# Side-chain replacements in a minibinder against holo-[acyl-carrier-protein] synthase

Target, holo-[acyl-carrier-protein] synthase: MIIGTGIDIVEIDRFKKIKDLKGIAKKILHTNELEEFNKKVKDQTIFLAKKFAFKEAFVKALGTGFREPYYLDRIEIIKDKLGKPSIIAHEEAKKEFEDLGITKAHVSLSDTENYVVAFVVLET

Starting binder: NDDLSPDDTPSEMGEKLYRRMARRARGEGDEDMKFILYLIAFILAREAEGKDPQAFFESITAETLEELGFDEETAEKAARLLRAALAN

Structure prediction before any mutation:
Amino acid sequence: MIIGTGIDIVEIDRFKKIKDLKGIAKKILHTNELEEFNKKVKDQTIFLAKKFAFKEAFVKALGTGFREPYYLDRIEIIKDKLGKPSIIAHEEAKKEFEDLGITKAHVSLSDTENYVVAFVVLET
Amino acid sequence: NDDLSPDDTPSEMGEKLYRRMARRARGEGDEDMKFILYLIAFILAREAEGKDPQAFFESITAETLEELGFDEETAEKAARLLRAALAN
Repeated sequence: MIIGTGIDIVEIDRFKKIKDLKGIAKKILHTNELEEFNKKVKDQTIFLAKKFAFKEAFVKALGTGFREPYYLDRIEIIKDKLGKPSIIAHEEAKKEFEDLGITKAHVSLSDTENYVVAFVVLET
Repeated sequence: NDDLSPDDTPSEMGEKLYRRMARRARGEGDEDMKFILYLIAFILAREAEGKDPQAFFESITAETLEELGFDEETAEKAARLLRAALAN
């Protein structure tokens, strides 16, 4: 049963206006995502924009916004060998995720040079 | 409603302040600020945990926002919008 959907569109250029992108990434990304971010040479802005879009679409599907316990840094986006994305909720967010009975989070992303769109569907 | 309350958690107050700042920025014709204001509200709400959220948000200056990673022009505008949001 679908319990929520969320969509978010992000203009990549807005991240280019941030003077200290790494400082902001530390505030938004899960620790594992930050490690991946720090390894990138050219694509850090797009990486951060994609992660932000996924996390925003996820919290919209829940209807909570950035409030506790769904802090953006407690939500991790991972990929399998084929590049299919999925979401892991950590710590406080994991408990709320389990309490809501969510068994699957389906995610999809599309991007252009200027924009990222992320879509999330939550099932029980 | 966006009314601030002594009982607001840091995240509740942060979200209300975001909505007030974003509304004013839109009224000034600066919709590009909406994204930046969201990031600022999120980051500050996280830093306000364990503190009095109203006192914490009232302590924020343009210099504080520059130290978070925003350029001087963005930080000055966001600080002005935050002070206006707190006052009303």

All structures and binding outcomes described here are computed predictions, not measurements.

## Contacts around target I24, K27 and F66

The first mutant carries L68->R in binder helix 4, where leucine only grazes target I24. The predicted outcome is essentially no change in binding, so the starting design remains the reference, the best design so far. Arginine also just grazes target I24, suggesting that neither side chain contributes much in this pose.

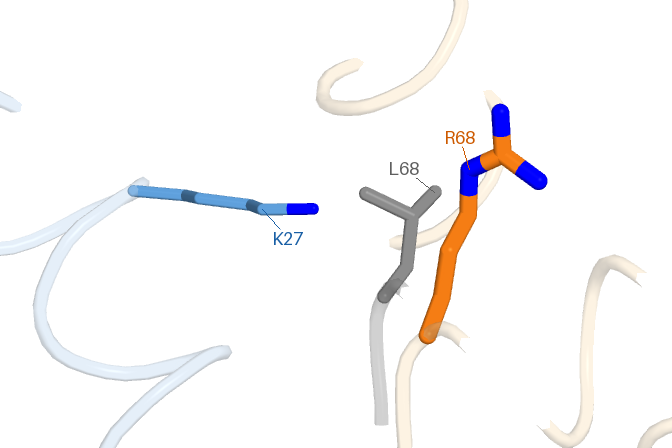
L68->R near target K27, with the old side chain gray, the new one orange and target residues blue. These views use one predicted model apiece and draw its polar contacts as dashes; the text goes by what most predictions agree on, which may be fewer bonds.

D32->Y and R46->L come together in helix 2. Binder D32 forms salt bridges with target R14 and K17, and binder R46 with target D73. The prediction, in short, is much worse. No reliable pose emerges; removing both charged anchors is a plausible cause, but their shares cannot be separated.

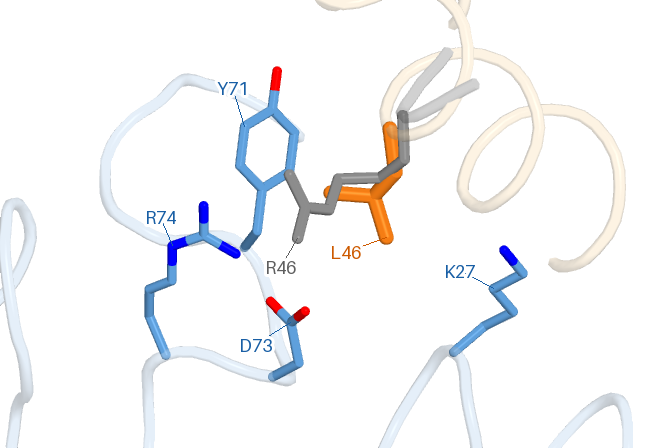
R46->L beside target K27, Y71, D73 and R74.

G14->A replaces a helix 1 glycine that scarcely reaches target F66. This mutant is a stronger predicted binder and becomes the reference. The added methyl group packs against target F66 and may also steady the helix. Elsewhere, binder L68 gains a backbone hydrogen bond with target I24 and contact with target K27, while binder F70 reaches target I18.

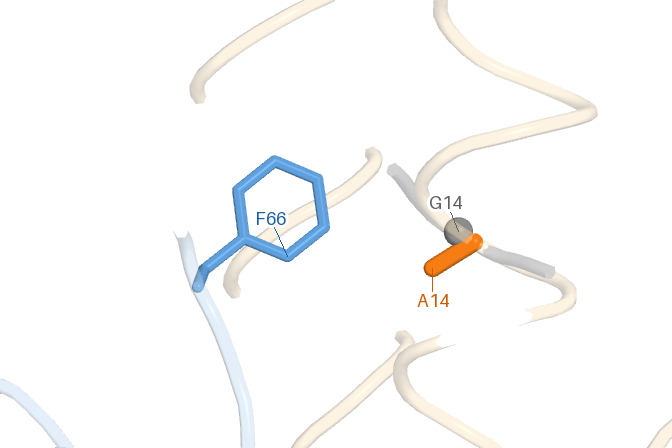
G14->A beside target F66.

E47->K reverses the charge of a helix 2 residue that forms a salt bridge with target K27. In the model, it appears to compromise binding. The new lysine hardly meets target K27, consistent with repulsion replacing attraction.

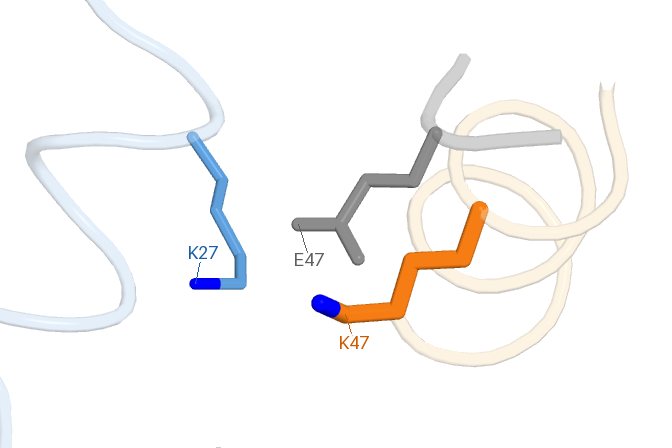
E47->K beside target K27.

The next mutant combines A45->K and R46->M in helix 2. The alanine brushes target F66, while the arginine lies against target Y71 and pairs with target D73. Predicted binding is greatly diminished, with no dependable pose. The lost salt bridge, crowding by the lysine, or both could be responsible.

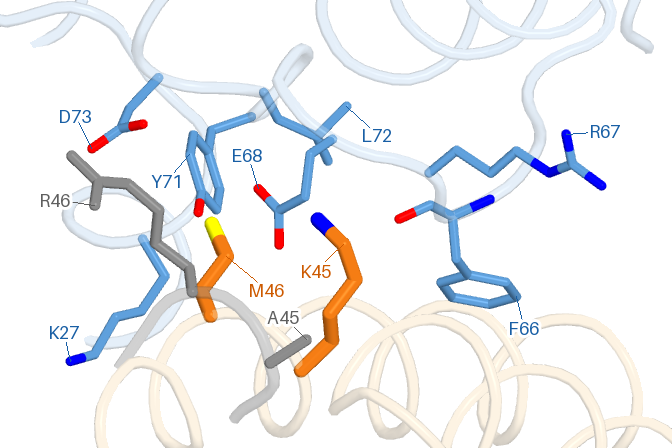
A45->K and R46->M with target residues including F66, Y71, L72 and D73.

F70->Y adds a hydroxyl to a binder loop residue resting on target I18 and I24. The computed outcome is a loss of binding. Tyrosine keeps only marginal contact with both, and binder L68 loses its hold on target I24 and K27. The polar group probably suits this hydrophobic patch poorly.

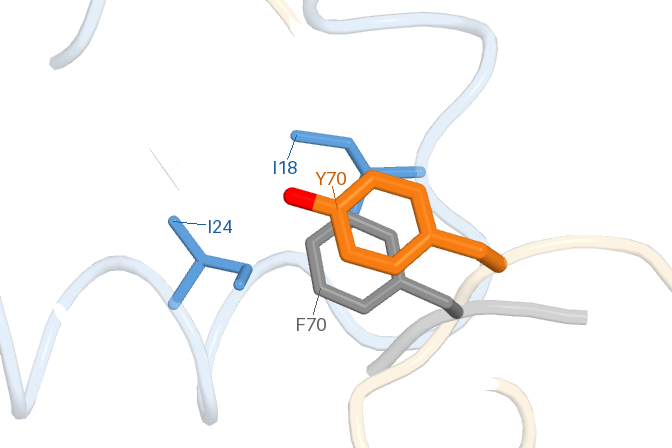
F70->Y beside target I18 and I24.

E47->D shortens the acid paired with target K27, and the accompanying T64->S alters a helix 4 residue with no persistent target contact. In a word, the prediction is better, and both replacements enter the reference. Aspartate keeps the salt bridge, and serine stays out of contact. The contacts do not explain the gain, and neither replacement can be credited alone.

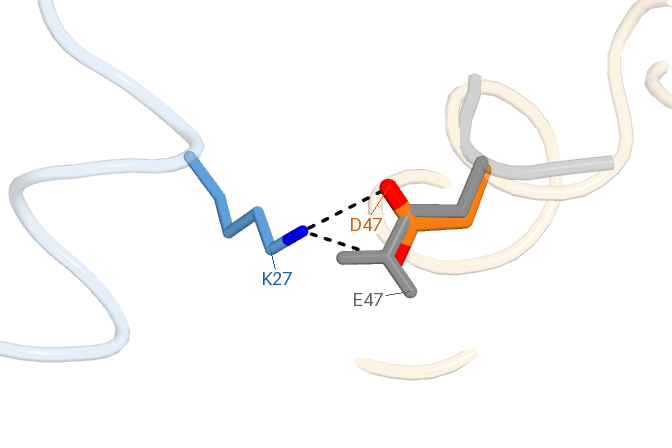
E47->D beside target K27.

D47->E restores the longer partner for target K27, while G69->N replaces a loop glycine whose backbone hydrogen-bonds to target K19 and D20. This mutant is a far weaker predicted binder than the reference and cannot be placed reliably. Because glutamate is tolerated in earlier designs, suspicion falls on the asparagine: the loop may need glycine's backbone freedom.

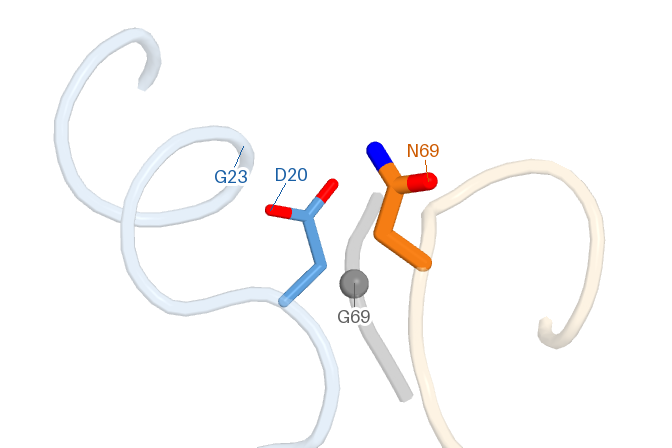
G69->N beside target D20 and G23.

## Helix 2 opposite target E56, K27 and D73

F42->K replaces a helix 2 aromatic ring that lies against target F66. In the model, it appears to boost binding, and the mutant becomes the reference. Lysine still packs against target F66, but adds a salt bridge to target E56 and a hydrogen bond to the backbone of target G65. Binder S11, A14 and E15 also gain contacts with target F66. The site seems to suit a hydrocarbon stem ending in a positive charge.

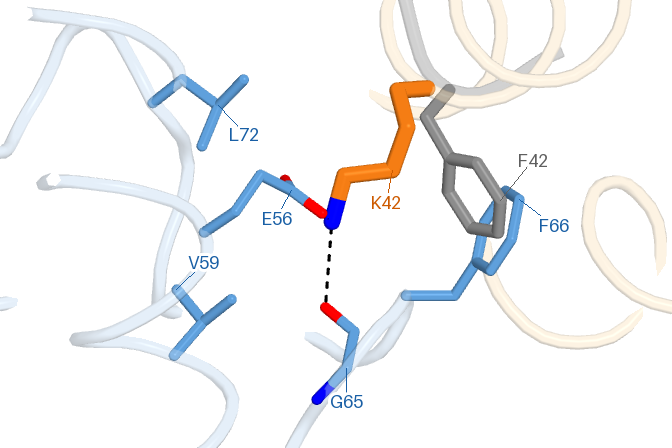
F42->K among target E56, V59, G65, F66 and L72.

Here D47->E is examined alone, at the aspartate paired with target K27. Predicted binding is essentially unaffected, and the reference keeps aspartate. Glutamate makes the same contacts, so charge seems to matter more than length. This also points further toward G69->N as the cause of the earlier double mutant's loss.

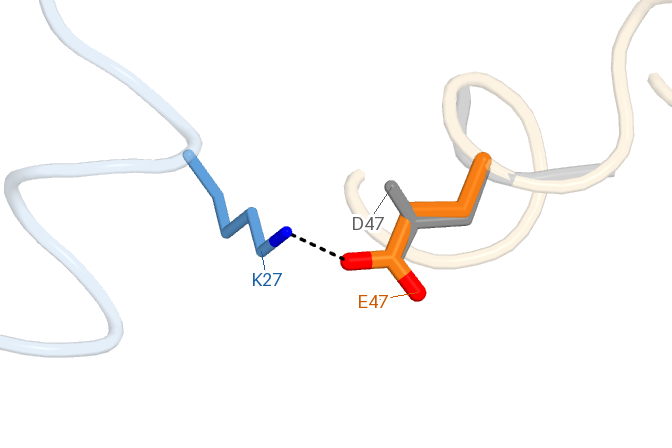
D47->E beside target K27.

R46->I removes the arginine that contacts target Y71 and D73 and sits near the like charge of target R74. The predicted outcome is a large loss of binding, with no trustworthy pose. This single replacement isolates the position, suggesting that arginine's reach and salt bridge outweigh any nearby repulsion.

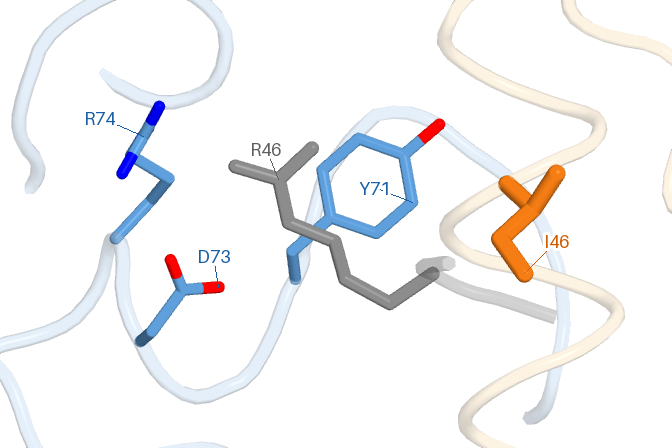
R46->I, overlaid on the reference pose, with target Y71, D73 and R74.

## The flanks near target I24 and Y71

E15->D shortens a helix 1 residue lying against target F66. It comes with L68->Y, at a leucine that now packs against target G23, I24 and K27. Summed up in a word, the prediction is worse. Aspartate still meets target F66, whereas tyrosine keeps only the backbone hydrogen bond to target I24. Lost leucine packing is a likely cause, though neither replacement is tested alone.

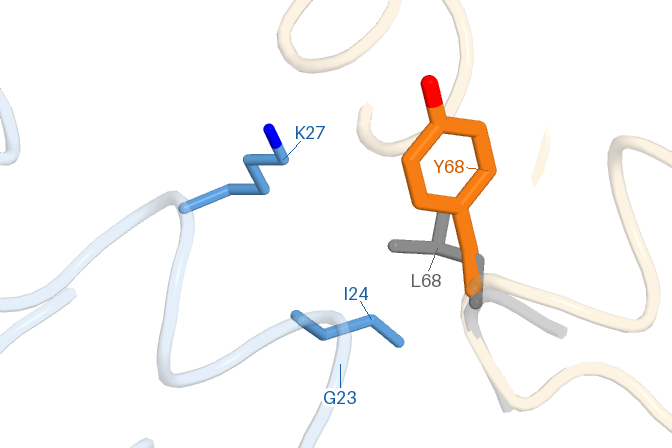
L68->Y beside target G23, I24 and K27.

I43->V and R46->V place two valines in helix 2, where isoleucine touches target I24 and K27 and arginine engages target Y71 and D73. The mutant is a weaker predicted binder than the reference. Binder V43 retains only target K27, and binder V46 has no lasting contact, probably because both are too short. The contacts do not explain why this loss is milder than with R46->I.

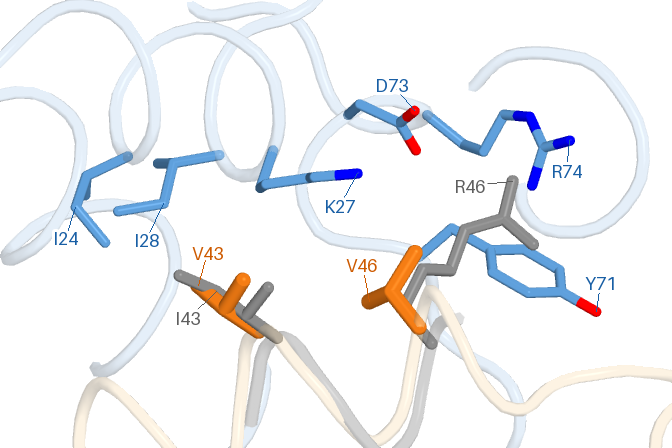
I43->V and R46->V with target I24, K27, I28, Y71, D73 and R74.

T9->S trims a binder loop residue in glancing contact with target E68. In the model, it appears neutral, and it is not retained. Serine makes no stable contact, but there was probably little to lose.

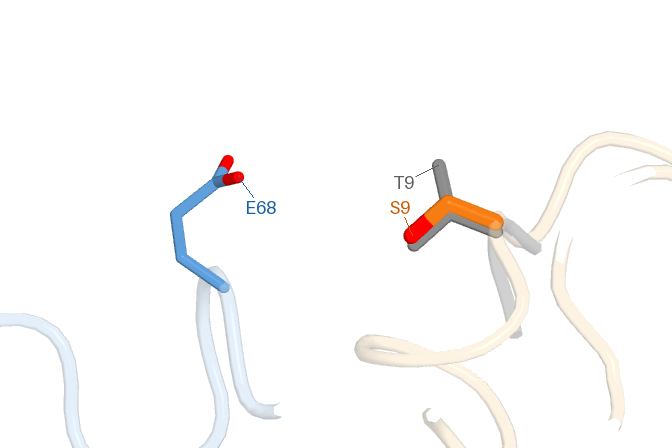
T9->S near target E68.

G69->M is examined next, at the glycine whose backbone bonds to target D20. Predicted binding is sharply diminished. Methionine keeps that bond and packs against target I24, but binder I43 loses target I24, binder I36 loses target I18, and binder A14 loses target F66. As with asparagine, a side chain here may distort the loop and shift the binder.

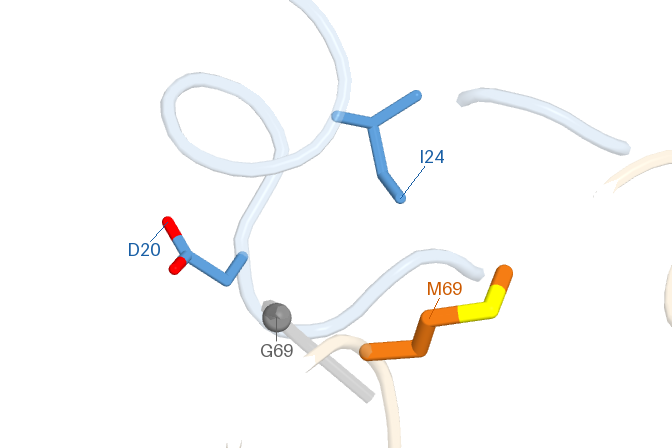
G69->M beside target D20 and I24.

## The surface from target I18 to F52 and E56

I36->A shrinks a helix 2 residue that rests on target I18. The computed outcome is no appreciable change, and the reference stands. Alanine no longer holds any target contact, suggesting that this one is dispensable.

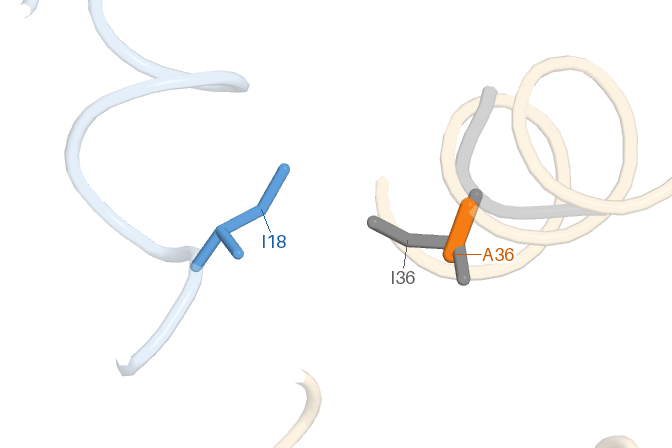
I36->A beside target I18.

F35->W and L39->F enlarge two helix 2 residues, the first touching target R14 and F15, the second target I24, I28 and F52. The prediction, briefly, is much worse. Both keep their partners and tryptophan adds target I18, yet binder D32 loses its salt bridge to target R14 and binder I36 loses target I18. Extra bulk at either position may displace neighboring contacts.

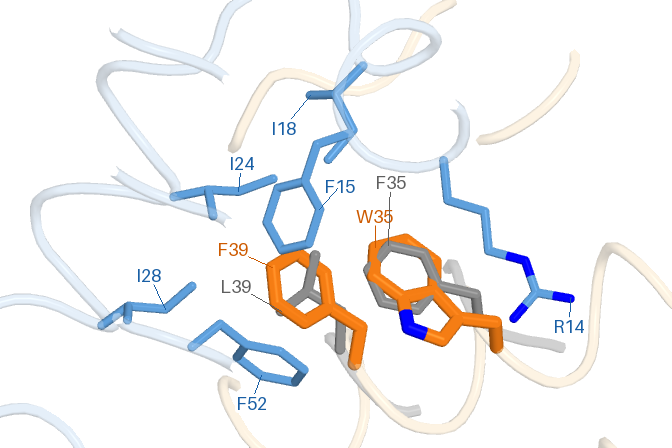
F35->W and L39->F among target R14, F15, I18, I24, I28 and F52.

K42->A truncates the lysine that engages target E56, G65 and F66. This mutant is a weaker predicted binder than the reference. Alanine still touches target F66 but makes neither polar interaction, supporting the inference that lysine's advantage lies in its charged tip.

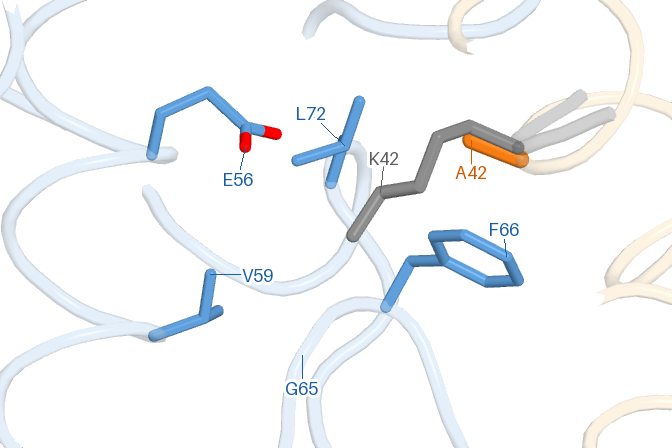
K42->A among target E56, V59, G65, F66 and L72.

## The whole interface

The best design carries G14->A, F42->K, E47->D and T64->S. It is predicted to bind far better than the starting design, with a confidently modelled interface.

Final binder: NDDLSPDDTPSEMAEKLYRRMARRARGEGDEDMKFILYLIAKILARDAEGKDPQAFFESITAESLEELGFDEETAEKAARLLRAALAN

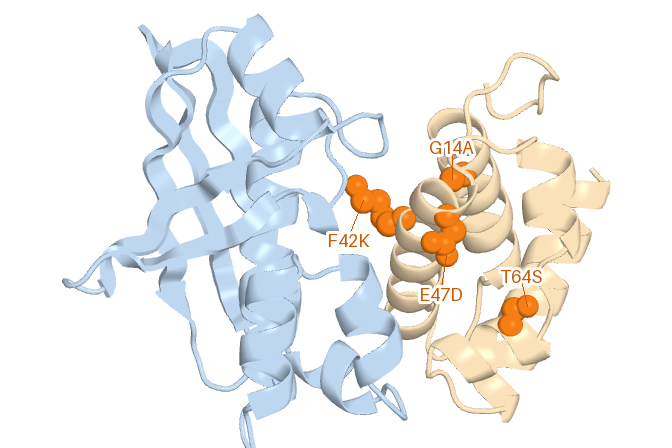
The final complex, with the target pale blue, the binder pale orange and side chains that differ from the start as orange spheres.

The predictions favor a binder whose helix 2 combines hydrophobic packing with matched charges. They call for lysine at position 42 to reach target E56 and G65, arginine at 46 for target Y71 and D73, and either acid at 47 for target K27. Binder D32 pairs with target R14 and K17, while binder F35, L39 and I43 supply packing, although none of these is varied alone. Binder Y38, never replaced, contacts target F52, E56 and F66.

Outside that helix, the models favor alanine at binder position 14 against target F66, and leucine, glycine and phenylalanine at 68 to 70 around target I24. They disfavor aliphatic residues at binder position 46, a positive charge at 47, alanine at 42, a side chain at 69 and tyrosine at 70. On the less direct evidence of paired replacements, they also argue against tyrosine at 68 and against enlarging 35 and 39 together.